Scientist: The target is bacterial uS17, a protein of the small ribosomal subunit, and the binder is a nanobody, numbered sequentially along its chain.

Target: MERTNNRKVLTGRVVSDKMDKTIVVTVETKVKHKLYGKRVNYSKKYKTHDENNTAKIGDVVRIQETRPLSKDKRFRLVEVVEKAVII

Starting nanobody: QVQLQESGGGLVQPGGSLTLSCAASGYSYIPVQEGWFRQAPGKENEGVAAIRVSDGSTTYADSVKGRFTISRDNAKDTVYLRMNSLKPEDTAIYYCASLVLRRRSYGLDDYWGQGTQVTVSS

Structure prediction before any mutation:
């Protein structure tokens, strides 16, 4: 069994890039509740390893669950999907 | 809501210099990148220069490289465009723009100033 077959891949926005090799990514989930027919929004923050300091605040990124890298760092940066640029 | 106010435009001779300022005000925002755009009569809006707030990295249009310098005073939330060796083709309305991250929802918004005229003429 491949170790990564069951690992989550999430897409979210970088909300902090101040730590060396670590970003904080917020992932918003929009769930249409069957019983109520409404979209229910919630978000969760993921401390994510970024070995090369590639991602910057505001970027949209893809992250993947990995073996624990620290107490609360269990994700790594896969790619920057969209850069936050004005020009 | 973020408000941007440009200043420092005016009339200058070819070869002269001007410095534009853009003061940002507002609450509940995190600036990500800020920059300057310009629009000359009869031409499309053109990106001129941008600075990333987190690390100070800059991007310039080829037409202004070596002549213009963007900088930011993070304590004053003010971005500057120092324009040297000005040419008649730099004549335009210059607009400040800011890309911001909302503190609570973490969506991105862009905000624009009202523009300041720069005229380079003999």
């Amino acid at each position: 069994m491949e170790r990564t077959n069951n690992r989550k891949v999430l897409t979210g926005r970088v909300v902090s890039d101040k730590m060396d090799k670590t970003i904080v990514v917020t992932v918003e989930t929009k769930v249409k509740h069957k019983l109520y027919g409404k979209r229910v929004n919630y978000s969760k923050k993921y401390k994510t390893h970024d070995e090369n300091n590639t991602a910057k605040i505001g970027d949209v990124v893809r992250i993947q669950e990995t073996r624990p890298l620290s107490k609360d760092k269990r994700f790594r940066l896969v790619e920057v999907v969209e850069k936050a640029v004005i020009i | 809501q973020v408000q941007l106010q440009e200043s420092g435009g005016g009339l200058v001779q070819p070869g002269g210099s001007l410095t534009l300022s853009c003061a940002a005000s507002g609450y509940s925002y995190i600036p990500v990148q800020e920059g300057w755009f310009r629009q000359a009569p009869g031409k499309e809006n053109e990106g001129v220069a941008a600075i990333r707030v987190s690390d100070g990295s800059t991007t310039y249009a080829d037409s202004v490289k070596g002549r213009f310098t963007i900088s930011r005073d993070n304590a004053k939330d003010t971005v500057y465009l120092r324009m040297n060796s000005l040419k008649p083709e730099d004549t335009a309305i210059y607009y400040c723009a800011s890309l911001v991250l909302r503190r609570r929802s973490y969506g991105l918004d862009d905000y624009w100033g009202q523009g300041t005229q720069v005229t380079v003429s003999s």

What does the site look like?

Colleague: It spans target strand residues R13, V15, T26, K45, G58 and D59, loop residues D17, K56 and I57, and the tail from K83 to I87. Every structure, gain, loss and unchanged result here is a computational estimate, not a measurement.

Scientist: What does L101Y+Y106Q do in the nanobody's CDR3?

Colleague: Predicted affinity is much lower. Originally, L101 rests against target V15 and I57, while Y106 covers V15, T26 and K45 and hydrogen-bonds to R13 and K45. The variant has no reliable pose, but enlarging the leucine or losing the ring could spoil that fit.

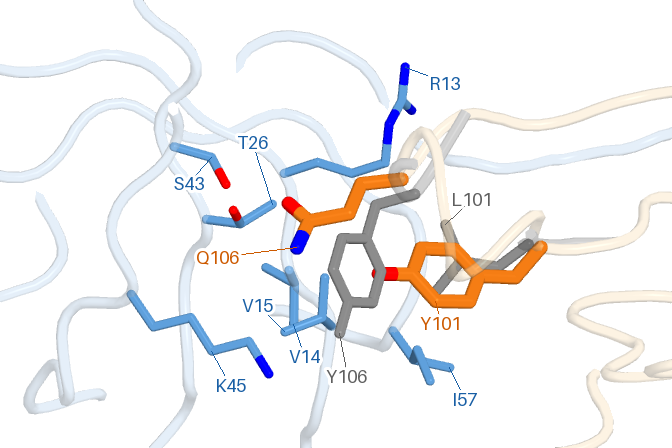
L101Y+Y106Q overlaid on the earlier pose near target V15, K45 and I57, with old side chains gray, new ones orange and target residues blue. These views use one predicted model apiece and draw its polar contacts as dashes; some don't hold up in repeat predictions, and the text doesn't count them.

Scientist: And R52E+L101N?

Colleague: It is predicted to bind far worse, with no dependable placement. CDR2's R52, which lies along target K56, reverses charge, and a polar amide replaces the leucine beside hydrophobic V15 and I57. Either could be responsible.

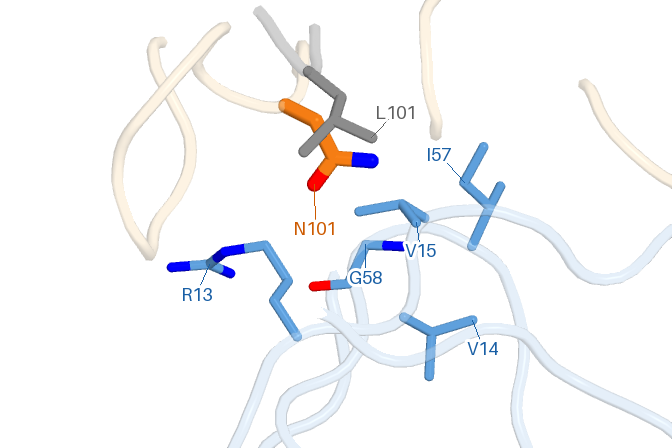
L101N overlaid on the earlier pose near target V15 and I57.

Scientist: What about A97N+L99I in CDR3?

Colleague: Computed binding goes down sharply. A97 touches target I86, and L99 lines A84, V85 and I86. The new pose is uncertain, though added polarity or different branching may suit this greasy tail poorly.

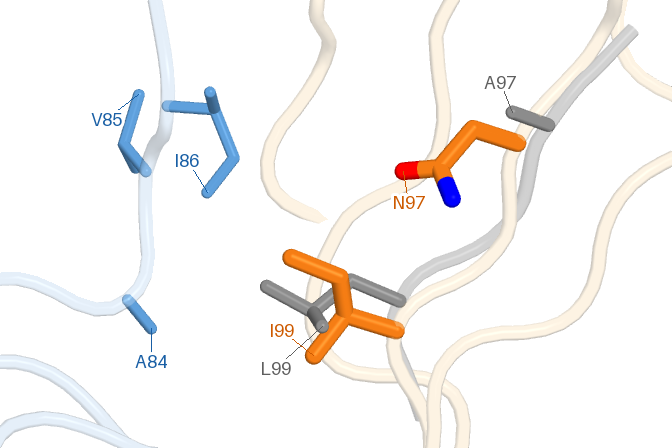
A97N+L99I beside target A84, V85 and I86.

Scientist: How does R52L+D55W fare in CDR2?

Colleague: Predicted affinity decreases greatly, and no convincing pose emerges. Both residues originally meet target K56, D55 through a salt bridge that tryptophan cannot make.

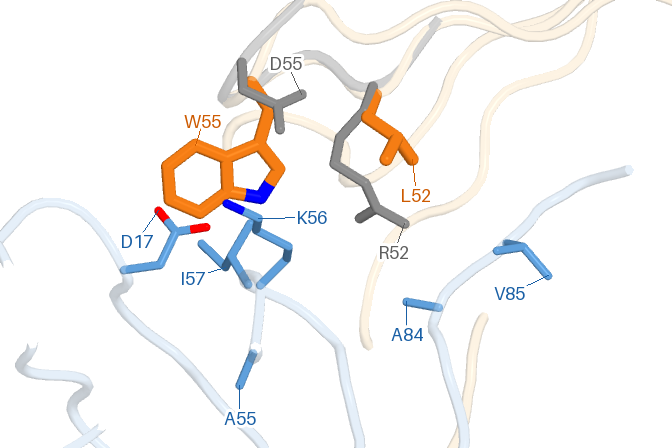
R52L+D55W overlaid on the earlier pose near target K56 and I57.

Scientist: And R52K+L99F?

Colleague: The pair is expected to reduce affinity substantially, leaving the placement unresolved. Lysine keeps the charge but loses arginine's flat head beside target K56, while phenylalanine might crowd the tail.

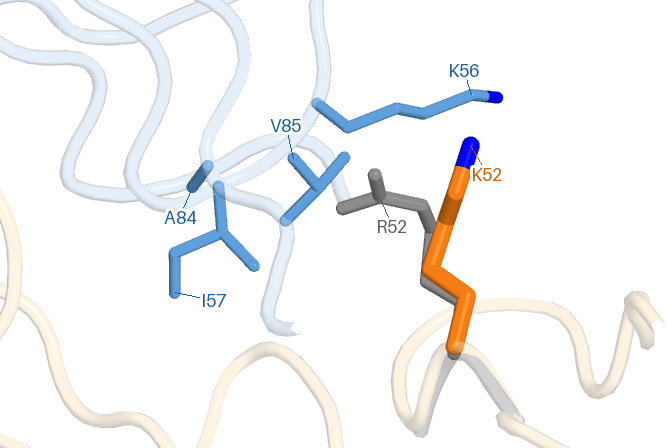
R52K overlaid on the earlier pose near target K56 and I57.

Scientist: What happens with Y106D alone?

Colleague: Predicted affinity is far lower. No trustworthy pose shows why, but aspartate has much less surface than tyrosine to lay over target V15, T26 and K45.

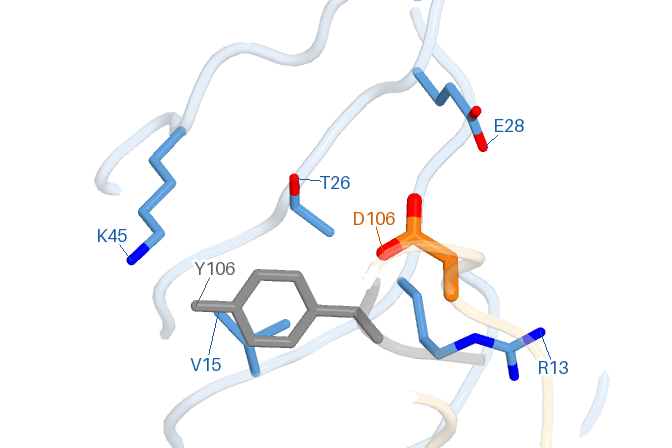
Y106D overlaid on the earlier pose near target V15, T26 and K45.

Scientist: How about R52K+D55N?

Colleague: This design is predicted to bind much worse, again without a settled pose. Asparagine gives up the salt bridge to target K56, though the arginine replacement could matter too.

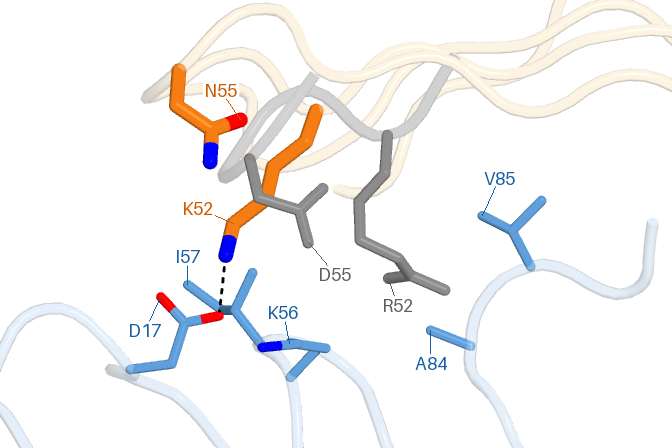
R52K+D55N near target D17, K56 and I57.

Scientist: What does Q33T do in CDR1?

Colleague: Predicted affinity increases, making this the running best. Q33 touches target V85 and I86 and hydrogen-bonds to the I86 backbone. The shorter threonine bonds to the A84 backbone instead, while still touching I86.

The tail seems to reseat. Nanobody A97, L99 and L108 lose some contact with it, but A50 reaches I86. Nearby, V32 meets target G58, and R52 bonds to the I57 backbone.

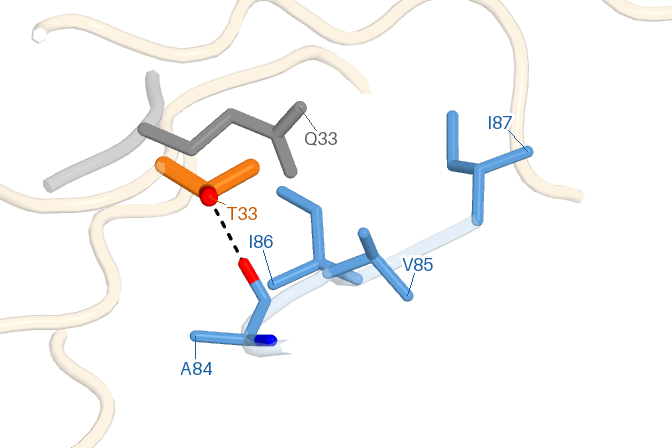
Q33T beside target A84, V85 and I86.

Scientist: With T33 in place, what does Y106D do?

Colleague: Computed binding goes down steeply. Tyrosine's cover over target V15, T26 and K45 is lost, and no credible pose results.

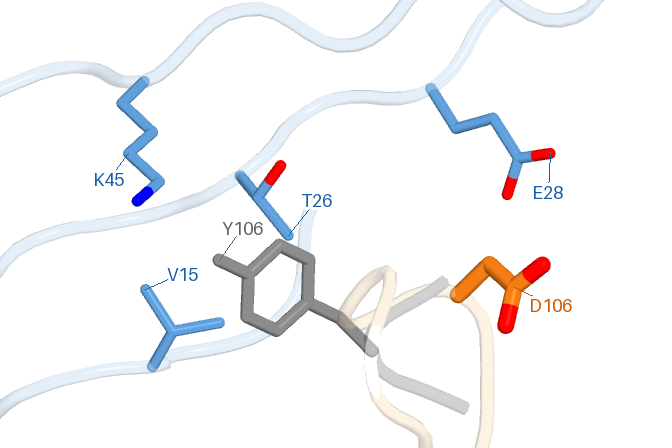
Y106D overlaid on the earlier pose near target V15, T26 and K45.

Scientist: And Y106D+D110T, both in CDR3?

Colleague: Predicted affinity is higher, so both join the running best. D106 only grazes target R13 and E28, and position 110 has no consistent target contact before or after, so contacts don't explain it. Against the preceding design, D110T makes the difference, perhaps by offsetting the added charge or changing the loop's shape. Its effect without D106 is unknown.

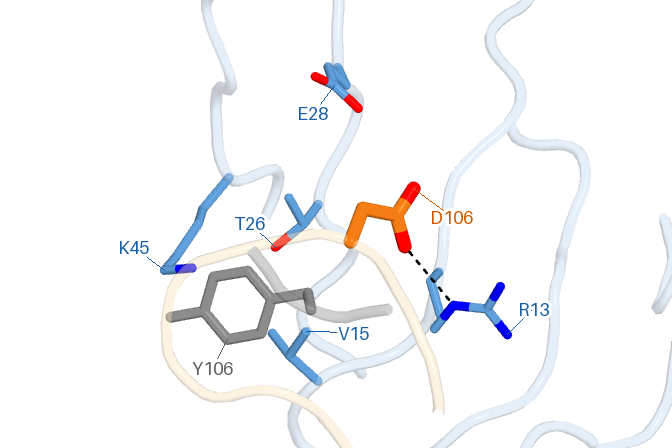
Y106D near target R13, E28 and K45.

Scientist: What about V32Q+A97V?

Colleague: These edits are expected to reduce affinity greatly. CDR1's V32 sits against target I57, and A97 skims I86. The pose is unreliable, but glutamine may be too polar there, or valine too bulky.

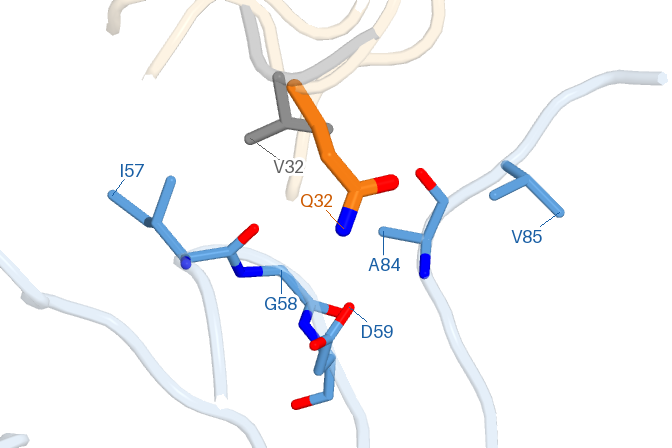
V32Q overlaid on the earlier pose near target I57 and G58.

Scientist: How does I30V+G107R fare?

Colleague: It is predicted to bind better and becomes the running best. In CDR1, the smaller V30 eases away from target I57. In CDR3, R107 merely brushes R13, as glycine does. The clearer change is at nanobody D106, which gains a backbone hydrogen bond to R13, contact with V15 and a hydrogen bond to T26. The loop may be better seated, though neither edit can be credited alone.

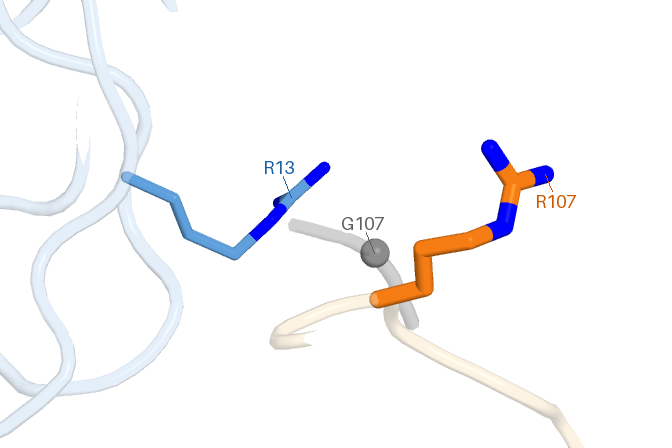
G107R beside target R13.

Scientist: And S54G+L108I?

Colleague: Predicted affinity decreases markedly. In CDR2, glycine loses serine's hydrogen bond to target D17. In CDR3, isoleucine keeps leucine's contact with R13 but misses G58. The R52 bond to I57 and the D106 bond to R13 also vanish, suggesting that both loops shift.

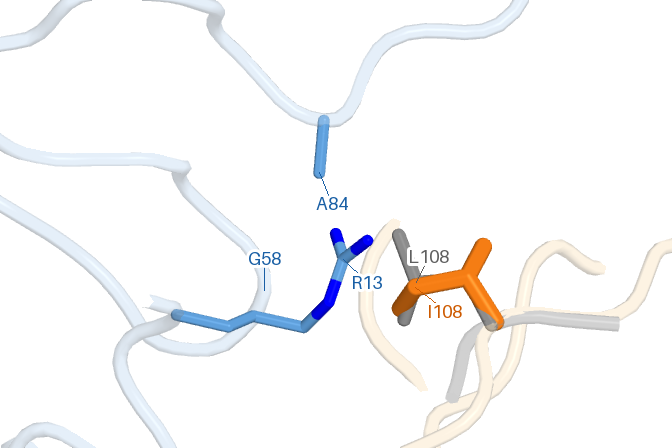
L108I near target R13, G58 and A84.

Scientist: What does S54N+L99Y do?

Colleague: Computed binding goes down a long way, with no clear pose. Asparagine may not reproduce serine's bond to target D17, and tyrosine may be too large for leucine's place against A84 and I86.

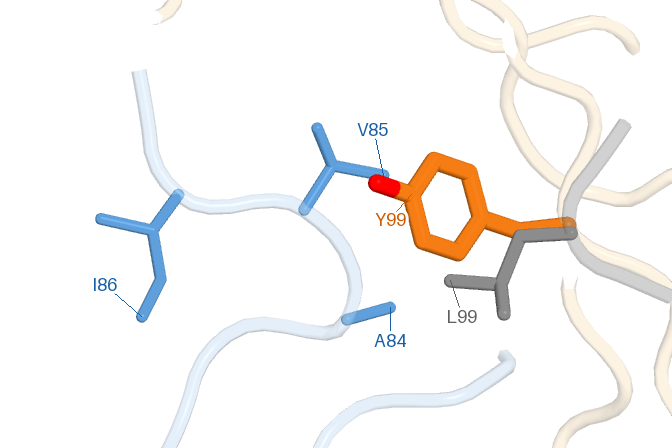
L99Y beside target A84, V85 and I86.

Scientist: How about R52Y+D106F?

Colleague: Predicted affinity is much lower, although many contacts survive. Y52 still touches target K56 and bonds to the I57 backbone, but arginine's salt bridge with D59 becomes a hydrogen bond. F106 covers V15, T26 and K45, yet loses aspartate's hydrogen bond to T26 and salt bridge with K45. Nanobody A50 also leaves I86. The lost charge pairs are a plausible cause.

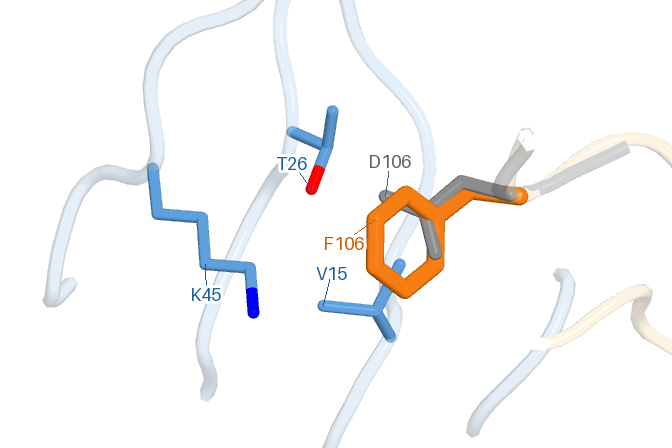
D106F beside target V15, T26 and K45.

Scientist: What happens with L108D?

Colleague: It is predicted to bind far worse. Aspartate forms a salt bridge with target R13 but gives up leucine's packing against R13 and G58. That nonpolar contact seems worth more than the charge pair.

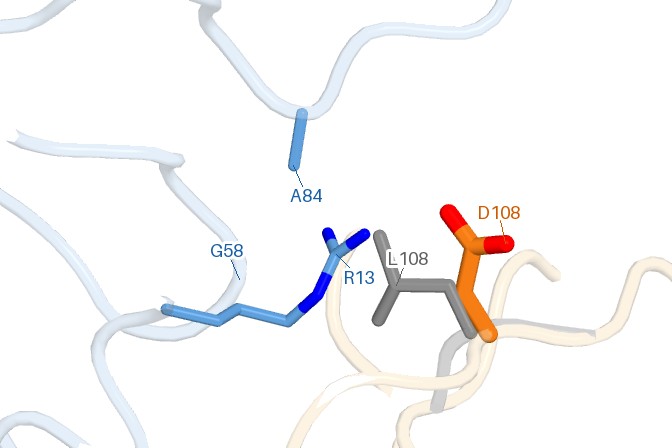
L108D near target R13, G58 and A84.

Scientist: And S54K+D55E?

Colleague: Predicted affinity is lower. K54 replaces serine's hydrogen bond with a salt bridge, a bond to the backbone and side-chain contact, all with target D17. E55 touches K56 just as D55 does. The contacts don't explain the decline, though ordering longer, flexible side chains may carry a cost.

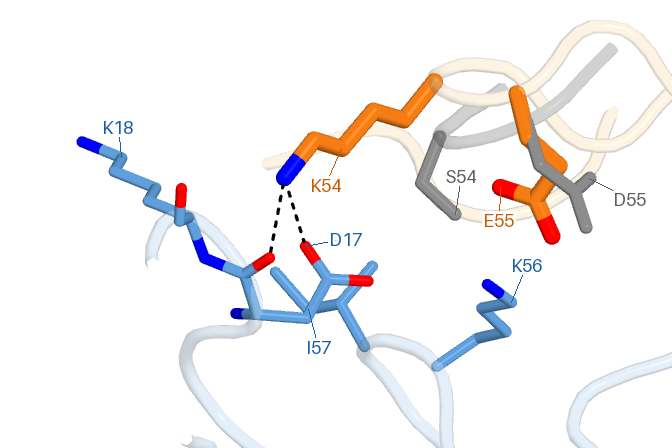
S54K+D55E near target D17 and K56.

Scientist: Which design is best overall?

Colleague: The one carrying I30V+Q33T+Y106D+G107R+D110T. Its predicted affinity is far higher than the starting nanobody's, with moderate confidence in the interface.

Final nanobody: QVQLQESGGGLVQPGGSLTLSCAASGYSYVPVTEGWFRQAPGKENEGVAAIRVSDGSTTYADSVKGRFTISRDNAKDTVYLRMNSLKPEDTAIYYCASLVLRRRSDRLDTYWGQGTQVTVSS

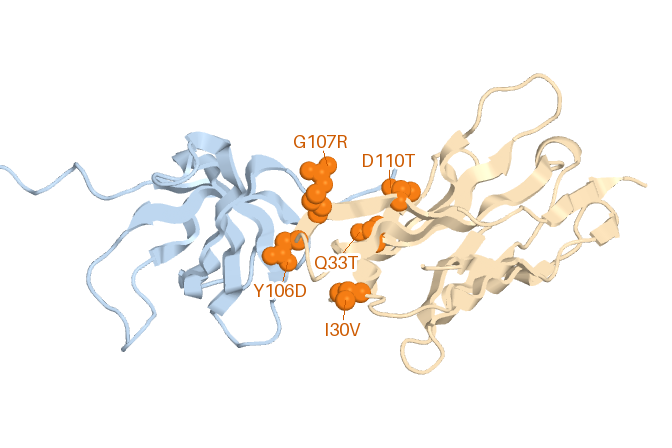
The final complex, with target pale blue, nanobody pale orange and side chains differing from the start as orange spheres.

Scientist: So what does this target want from a binder?

Colleague: The predictions favor hydrophobic cover edged with polar contacts. Nanobody F37, A50 and L99 hold the target's tail, with a short threonine at 33 bonding to its backbone. V32 and L101 cover target I57, L101 also meets V15, and leucine at 108 lies against R13 and G58.

Around these, the favored design has R52 pairing with target D59, a small S54 bonding to D17, and D55 beside K56. Aspartate at 106 reaches T26 and K45, but is favored only in designs that also carry T110.

The predictions argue against trading L108's packing for a charge. More tentatively, since those edits come in pairs, they disfavor replacing R52, putting rings at 99, or adding polarity at 32 and 101.